Mutations in an antibody Fv against a LuxR-type helix-turn-helix domain

An arginine on one of the target's helices stands out at this site, reaching toward neighbouring aspartates in the first light-chain loop of the starting antibody Fv. The target is an HTH luxR-type domain-containing protein from Actinomycetota, and the sequence may be just one domain of it. All structures and outcomes are computed, not measured, with each effect drawn from a comparison of modelled interfaces.

Target: MLERGVPHPTSSQRQQEIRKAFDALTPRQREICALISEGLINEEIANQLTVEPASVKRAVTRILATLGLRNRTQIAIGWFKAGM

Starting Fv: VH: EVQLQESGPSLVKPSQTLSLTCSVTGDSITSYSISWIRKFPGNKLEYMGYIGIDGLIYYHPSLKSRISITRDTSKNQHYLQLSSVTTEDTATYYCANGDFEYWGEGTLVTVSA VL: DIVLTQSPATLSVTPGDSVSLSCRASQSVKDDLHWYQQKSHESPRLLIKYASELHSGIPSRFSGSGSGTDFTLSINSVETEDFGMYFCQQSYSQTPTFGGGTKLEIK

Folding the sequences together gives this model.
């Protein structure tokens, strides 16, 4: 007899696990992730945070390394999957 | 360009709540990330907490039970509350942006009986 | 918390001297180490970000070097307006921390 899977508990657990990955970031890095997920480019992020674009580029590189991701598109995907 | 100014009482009695306001002014302010930092007598600087432009809040773990950081984006004001103060909380309190590039002038708060 | 230890605590020099201030971290902070100046009755002023990047508007006599755990702020030919406190700060961990400071004073 085949019982139906439980997609909702798995989805909730996956969302929570993704959220925990972002907890490894500093508060500033997490703020940059939020802005990336809104579609801002580095220059726009730098303007909003009142820093230079090079500082944002360096922060994005560190975020990618901490999360084990290859590019900023994956940051945005992870952010949305975490329900943020 | 962007200016930050702390305000609030300069004297607080032990066990009371310390309440400070950081007012942010400038050409292009719509939202602004703010950190609170204090400098103790003897020049020790301590990060207290942060609120980002997205509303994310972070508190130093040693203060988490006593600290509240809030904001009113319509007024460009940020608020610090520190409850149950003791003389150990005597310090100059600063607000700064999230990268500590722009700092307010600082306000000395003395906790004394 | 990551502890930043600055040395010396006080450095007495004559204007025109070149000096180096040390900041040592209790664990690697990679290059997420920044330097600030604070003069009497003033707020901190950012000088160097990410160990070696001179902040906009800061005179070129200031420079920073190091990575990991050992960092240096150098001032080539100290000027009278340079006297004051200098702090290092790390942004590597979730809780930023500051060093205890070095006081640069006139001899």
């Amino acid at each position: 007899m085949l019982e139906r899977g439980v997609p909702h508990p798995t989805s909730s657990q996956r969302q929570q696990e993704i959220r925990k990955a972002f907890d490894a970031l500093t508060p500033r890095q997490r703020e940059i992730c939020a802005l990336i997920s809104e579609g801002l480019i580095n220059e726009e992020i730098a303007n909003q945070l009142t820093v230079e674009p090079a500082s944002v580029k360096r922060a994005v590189t560190r975020i990618l390394a901490t999360l084990g991701l290859r590019n900023r598109t994956q940051i945005a995907i992870g952010w949305f999957k975490a329900g943020m | 360009e962007v200016q930050l100014q702390e305000s609030g009482p300069s004297l607080v009695k032990p066990s009371q709540t310390l309440s400070l306001t950081c007012s942010v002014t400038g050409d292009s302010i719509t939202s602004y990330s703010i950190s609170w930092i204090r400098k103790f007598p003897g020049n020790k600087l301590e990060y207290m907490g942060y609120i980002g432009i997205d509303g994310l809040i972070y508190y130093h773990p040693s203060l988490k039970s006593r600290i509240s950081i809030t904001r009113d984006t319509s007024k460009n004001q940020h608020y610090l509350q520190l409850s149950s103060v003791t003389t150990e909380d005597t310090a100059t309190y600063y607000c700064a942006n999230g990268d500590f590039e722009y700092w307010g002038e600082g306000t000395l708060v003395t906790v004394s009986a | 918390d990551i502890v930043l230890t600055q040395s010396p605590a006080t450095l007495s020099v004559t204007p025109g001297d070149s000096v180096s201030l040390s900041c040592r971290a209790s664990q690697s902070v990679k290059d997420d180490l920044h330097w600030y100046q604070q003069k009497s009755h003033e707020s901190p002023r950012l000088l160097i970000k990410y160990a070696s990047e001179l902040h906009s508007g800061i005179p070129s006599r200031f420079s920073g070097s190091g990575s990991g755990t050992d960092f240096t702020l150098s001032i080539n030919s100290v000027e009278t307006e340079d006297f004051g406190m200098y702090f290092c700060q790390q942004s590597y961990s979730q809780t930023p921390t500051f060093g205890g400071g070095t006081k640069l004073e006139i001899k």

Numbering is sequential along each chain. The arginine is target R62, paired with light-chain D31 and D32, while nearby target R58 pairs with light-chain D31 and E53. The heavy chain covers target P27, R28 and E31 and extends to L35 and L49. Each round mutates the reference, meaning the best design so far, and is compared with it.

Round 1. Heavy-chain I53R, in CDR-H2, is expected to reduce affinity. The original isoleucine lies against target E31, L35, Q48 and L49, and its backbone hydrogen-bonds to E31. The model cannot place the mutant reliably, so its contacts are unknown. A long, charged side chain probably suits this partly hydrophobic patch poorly, even with a glutamate nearby.

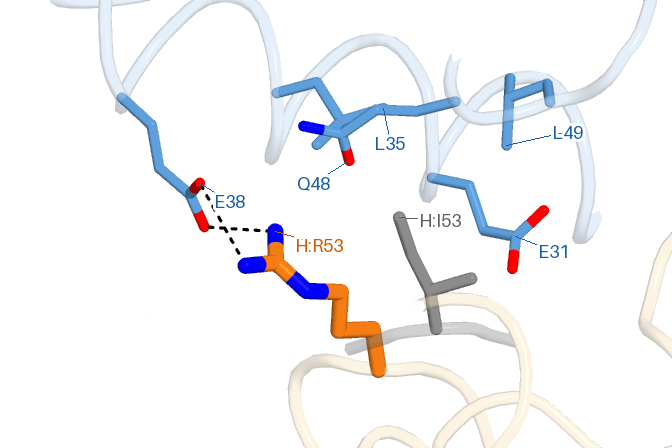
Heavy-chain I53R beside target E31, L35, Q48 and L49, with the old side chain in gray, the new one in orange and target residues in blue. Only one of the repeated predictions is pictured each time, with dashes for its possible hydrogen bonds; a bond that most other predictions lack is treated as absent in the text.

Round 2. Heavy-chain L56M/Y102F with light-chain Y50E/S93E underperforms in silico. In the reference, heavy-chain L56 rests on target R30 and heavy-chain Y102 on target T50. Light-chain Y50 covers target S55 and R58, and light-chain S93 only grazes target T26. No dependable bound arrangement emerges for the variant, and the loss cannot be assigned to any one mutation.

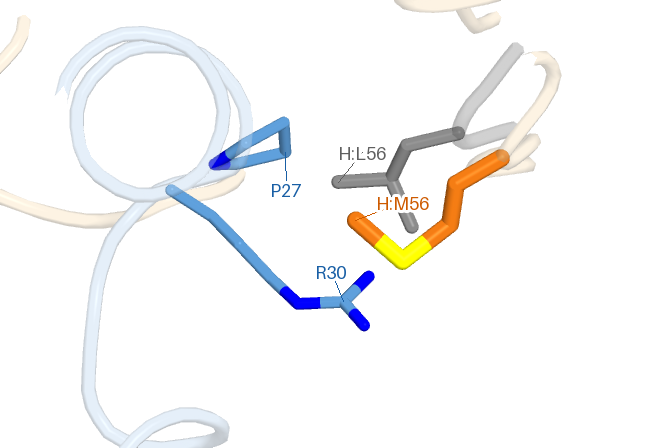
Heavy-chain L56M near target P27 and R30, with the variant laid onto the earlier design's pose.

Round 3. Light-chain S93R, in CDR-L3, is predicted to boost binding greatly. Where serine hardly reaches target T26, arginine extends to target T66, lying against it and forming a hydrogen bond. Its length and polar tip probably let it use a helix surface beyond the reach of serine. Other contacts shift too: heavy-chain S33 gains a hydrogen bond to target E31 and heavy-chain Y47 meets target P27, while heavy-chain contacts with target T50 and V51 are lost. This design becomes the reference.

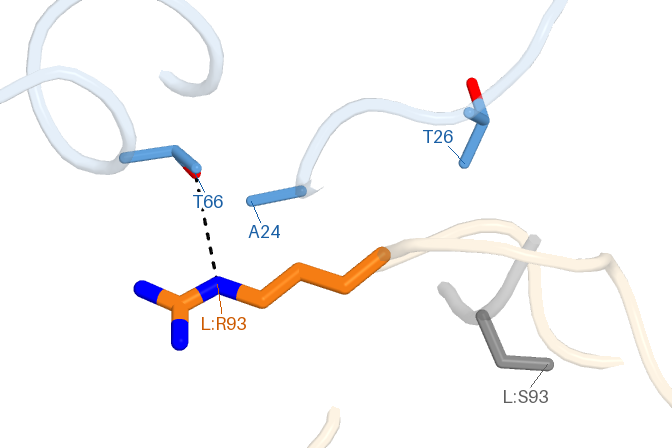
Light-chain S93R with target A24, T26 and T66.

Round 4. For heavy-chain L56S, the predicted effect is negative. In the current reference this CDR-H2 leucine leans on target W79, whereas serine makes no lasting contact. A small polar group seems unable to replace a hydrophobic side chain long enough to reach the tryptophan ring.

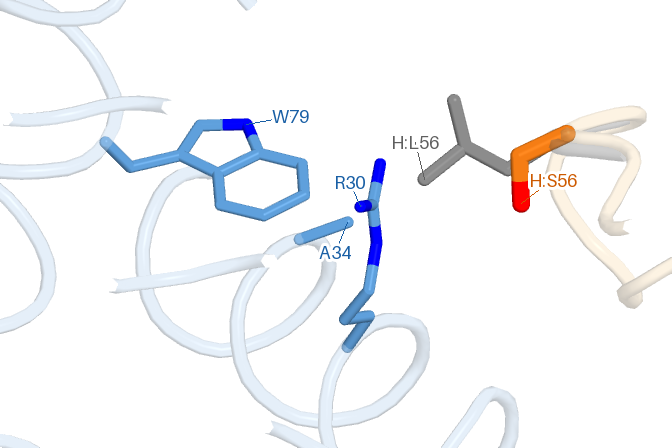
Heavy-chain L56S with target R30, A34 and W79.

Round 5. Heavy-chain I29H/F100L with light-chain K30L outperforms the reference in silico. Neither new heavy-chain residue touches the target consistently. Light-chain L30, in CDR-L1, sits against target R62 as the lysine did, but without placing a positive charge beside the arginine. That relief is a plausible cause, although the mutations are not tested separately. Heavy-chain Y58 also gains contact with target R30, and light-chain Y92 loses a backbone hydrogen bond to target Q29. All three mutations pass into the new reference.

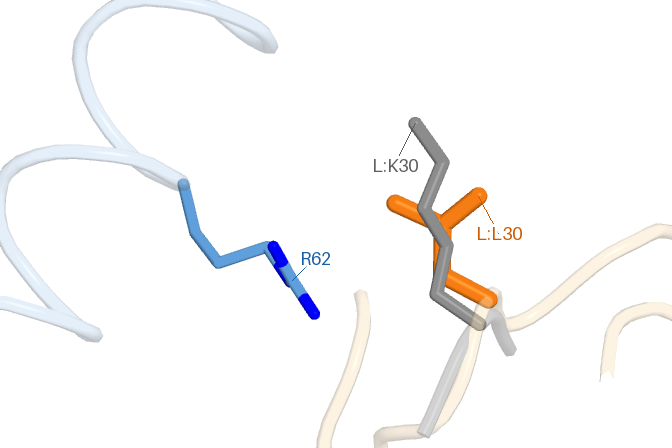
Light-chain K30L beside target R62.

Round 6. With light-chain D32E, the Fv is less likely to bind, by the model. The CDR-L1 aspartate both nestles against target R62 and forms a salt bridge with it. Glutamate keeps the bridge but loses the close packing. Since the charge is unchanged, the extra methylene probably spoils the fit.

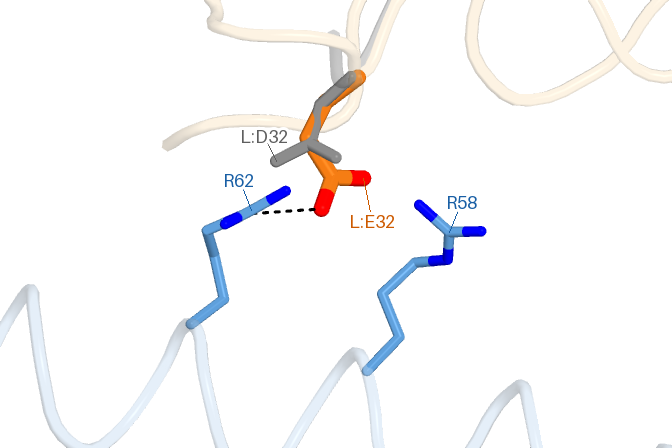
Light-chain D32E with target R58 and R62.

Round 7. Light-chain D32W/Y50A/R93G is expected to reduce affinity sharply. The mutations remove the aspartate paired with target R62, the ring lying on target R58 and the arginine that reaches target T66. The variant's position on the target is uncertain. Giving up these contacts together is a likely cause, but their separate costs are unknown.

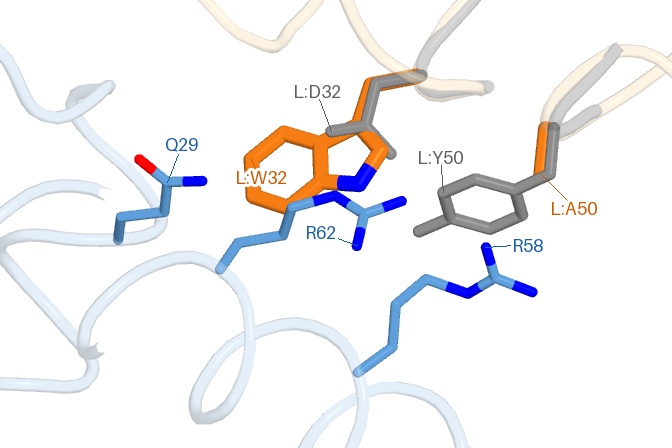
Light-chain D32W/Y50A near target Q29, R58 and R62, with the variant laid onto the earlier design's pose.

Round 8. Heavy-chain I53Y is predicted to diminish binding. Tyrosine preserves the backbone hydrogen bond to target E31 and the packing on target Q48 and L49, but loses target L35. New contacts elsewhere, including heavy-chain L56 against target E31, do not compensate. Together with round 1, this suggests that the patch fits a compact, branched hydrophobic side chain better than a larger one.

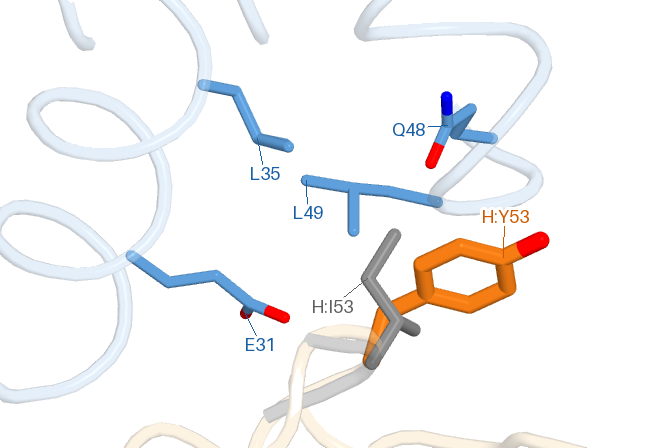
Heavy-chain I53Y with target E31, L35, Q48 and L49.

Round 9. Light-chain L30I leaves predicted affinity essentially unchanged. Isoleucine rests on target R62 just as leucine does, and the backbone hydrogen bond from light-chain Y92 to target Q29 returns. Either aliphatic shape appears adequate here, and the reference keeps leucine.

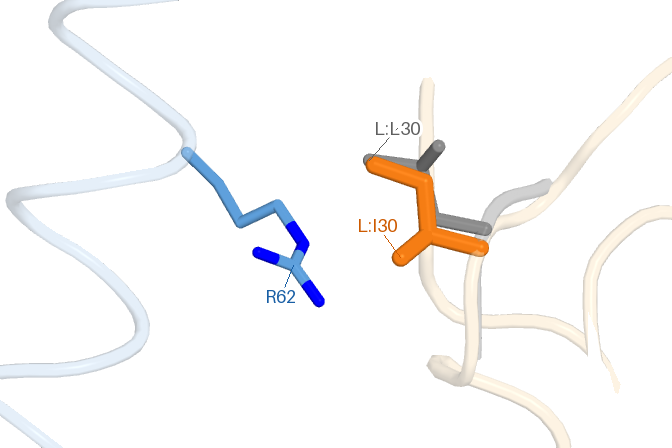
Light-chain L30I beside target R62.

Round 10. The predicted effect of light-chain L30I/E53T/R93S/P96L is strongly negative. In CDR-L2, threonine gives up the salt bridge to target R58. In CDR-L3, serine cannot reach target T66, and leucine loses the proline's contact with target P27. Heavy-chain Y47 also leaves P27, although heavy-chain Y102 regains target T50. Light-chain L30I is neutral alone, so the cost probably lies among the other mutations, one of which reverses round 3.

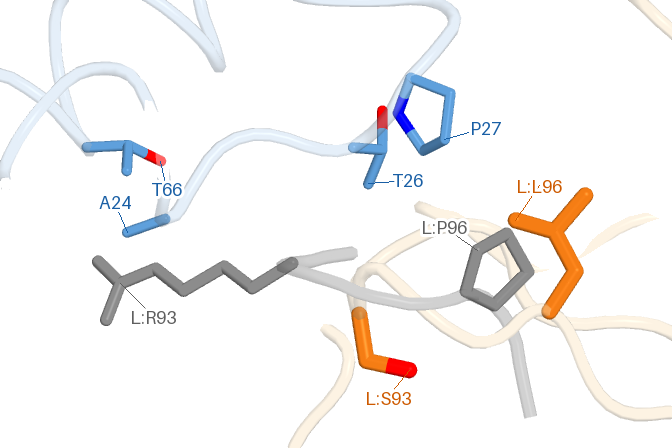
Light-chain R93S/P96L with target A24, T26, P27 and T66.

Round 11. Heavy-chain I53L/L56T with light-chain Y50D/Y92M underperforms by a wide margin in silico. Each replaced residue provides packing in the reference: heavy-chain I53 on target L35, Q48 and L49, heavy-chain L56 on target R30 and W79, and the light-chain tyrosines on target R58 and R62. The model finds no trustworthy placement for the variant. Disturbing packing on both chains may be responsible, but this does not show whether heavy-chain I53L would be tolerated alone.

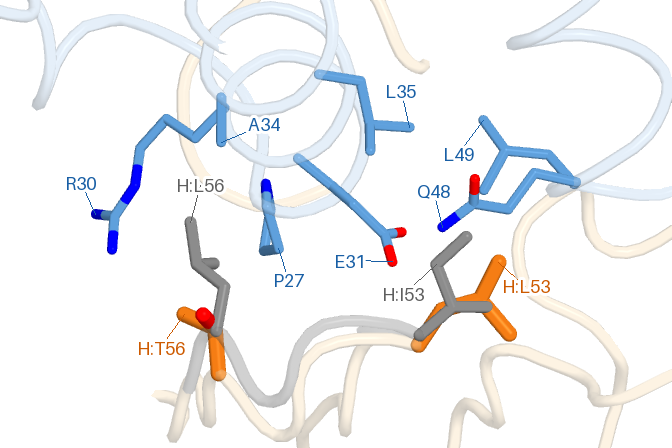
Heavy-chain I53L/L56T with target R30, E31, L35, Q48 and L49.

Round 12. Heavy-chain T30D/I53N/Y58N with light-chain Y50E makes the Fv far less likely to bind, by the model. Heavy-chain N53 adds hydrogen bonds to target Q48 but loses target L35. Heavy-chain N58 still touches target P27 and R30, and heavy-chain D30 merely brushes target N47. Light-chain E50 forms a salt bridge with target R58 while light-chain E53 loses its own. The new polar contacts thus appear to come at the expense of existing interactions, though no single cause is isolated.

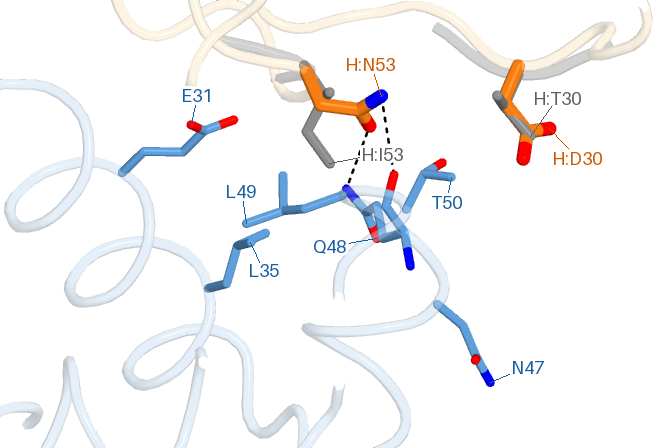
Heavy-chain I53N/T30D with target E31, L35, N47, Q48, L49 and T50.

Round 13. Heavy-chain Y50M, in CDR-H2, performs about as well as the reference in silico. Methionine keeps the tyrosine's packing on target P27 and E31 but lacks its hydrogen bonds to target R28 and E31. Nonpolar coverage therefore seems to matter more here than the hydroxyl group. Tyrosine stays in the reference.

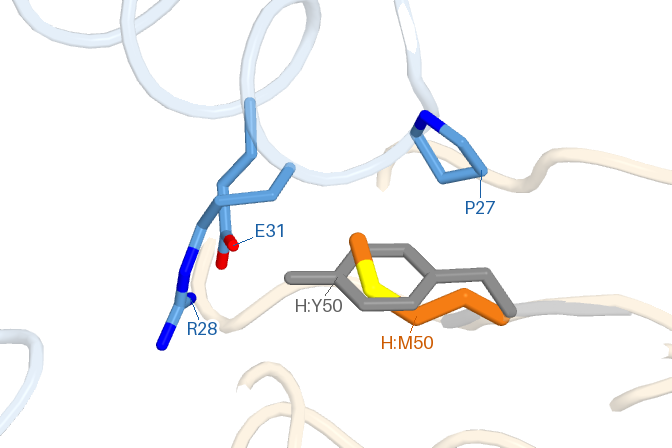
Heavy-chain Y50M with target P27, R28 and E31.

Round 14. Heavy-chain Y50E is predicted to diminish binding severely. Glutamate loses both the packing and the hydrogen bonds of tyrosine, and it brings a negative charge close to target E31. Since methionine is tolerated, the likely causes are charge repulsion and the lost cover over target P27 and E31.

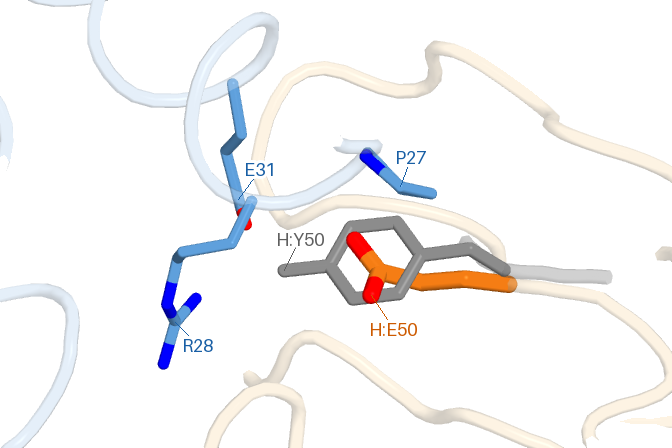
Heavy-chain Y50E with target P27, R28 and E31.

Round 15. Heavy-chain D54T with light-chain E53T/R93S/Q94A is expected to reduce affinity. Heavy-chain T54 removes a negative charge near target E38, hydrogen-bonds to target E31 and lies against E31 and L35. The light chain, however, loses the salt bridge to target R58, the contact with target T66 and the backbone hydrogen bond from position 94 to target A24. These losses may mask a local benefit in the heavy chain.

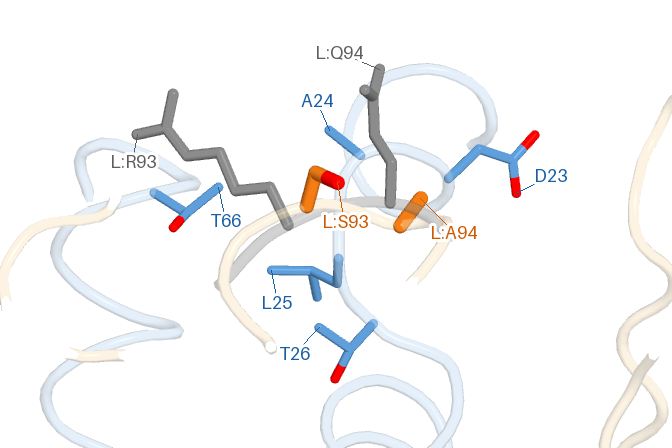
Light-chain Q94A/R93S with target D23, A24, L25, T26 and T66.

Round 16. Heavy-chain H29I with light-chain R93S/Q94S has a large negative predicted effect. Heavy-chain H29 has no stable target contact in the reference, whereas light-chain R93 engages target T66 and light-chain Q94 lies on target A24 with a hydrogen bond between their backbones. The variant's binding mode is unresolved. Weakened CDR-L3 contacts are a reasonable explanation, consistent with round 3, but the other mutations may add to the cost of losing the arginine.

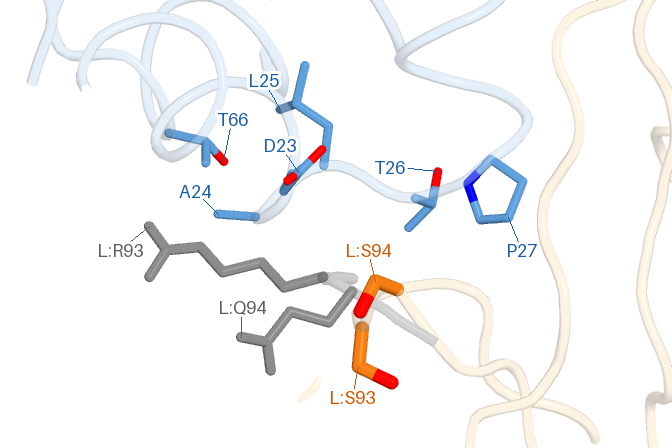
Light-chain Q94S/R93S with target A24, T26, P27 and T66.

Round 17. Heavy-chain G52A/D54T/I57T/Y58S, all in CDR-H2, is expected to enhance affinity. A52 puts a methyl group against target E31, which glycine scarcely touches. T54 rests on target L35 and removes the like charge near target E38. S58 keeps contact with target P27 and hydrogen-bonds to target R30, while T57 makes no regular contact. Elsewhere, heavy-chain Y50 gains packing on target R28 as heavy-chain S33 loses its hydrogen bond to that residue. Closer fit and less repulsion probably both help, although no mutation can be credited alone. The whole set is carried forward.

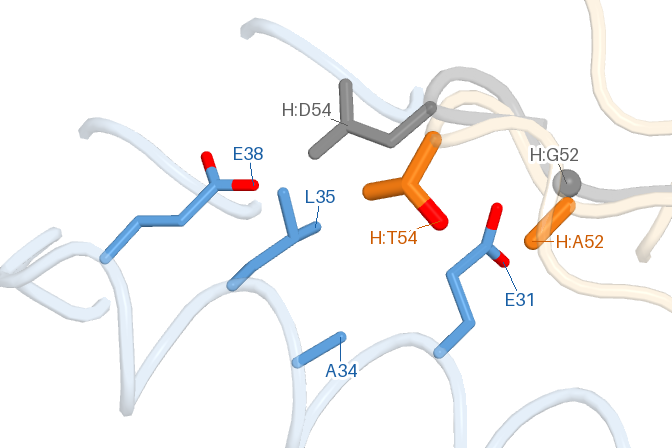
Heavy-chain D54T/G52A with target E31, A34, L35 and E38.

The design from round 17 is the best overall. It carries heavy-chain I29H/G52A/D54T/I57T/Y58S/F100L and light-chain K30L/S93R, and it far outperforms the starting Fv in silico. Its interface is modelled with confidence and also shows heavy-chain H29 hydrogen-bonding to target T50.

Final Fv: VH: EVQLQESGPSLVKPSQTLSLTCSVTGDSHTSYSISWIRKFPGNKLEYMGYIAITGLTSYHPSLKSRISITRDTSKNQHYLQLSSVTTEDTATYYCANGDLEYWGEGTLVTVSA VL: DIVLTQSPATLSVTPGDSVSLSCRASQSVLDDLHWYQQKSHESPRLLIKYASELHSGIPSRFSGSGSGTDFTLSINSVETEDFGMYFCQQSYRQTPTFGGGTKLEIK

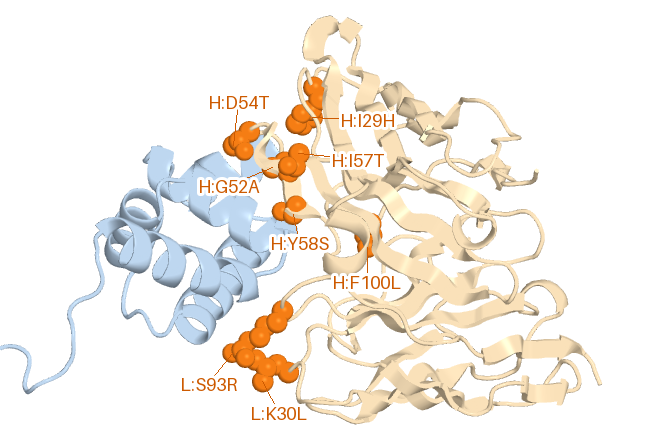
The whole final complex, with the target in pale blue, the Fv in pale orange and side chains that differ from the start as orange spheres.

On the light chain, the predictions favor a long hydrogen-bonding side chain that reaches target T66: arginine at position 93 gives the clearest gain from a single mutation. Target R62 is best met by a short acid at light-chain 32, with leucine or isoleucine alongside at 30. Light-chain D31, Y50 and E53 surround target R58, and light-chain Q94 and P96 meet target A24 and P27. These stay in the best design, though none is tested alone.

On the heavy chain, the predictions favor mostly uncharged packing. Position 50 takes tyrosine or methionine over target P27 and E31, position 53 isoleucine against target L35 and L49, and position 56 leucine against target W79. Small neutral residues at heavy-chain 52, 54 and 58 do well as part of a set, and heavy-chain D99 keeps its salt bridge with target R28. The changes to avoid are an acid facing target E31, arginine or tyrosine at heavy-chain 53, serine at heavy-chain 56, a longer acid at light-chain 32, and a return to a short side chain at light-chain 93.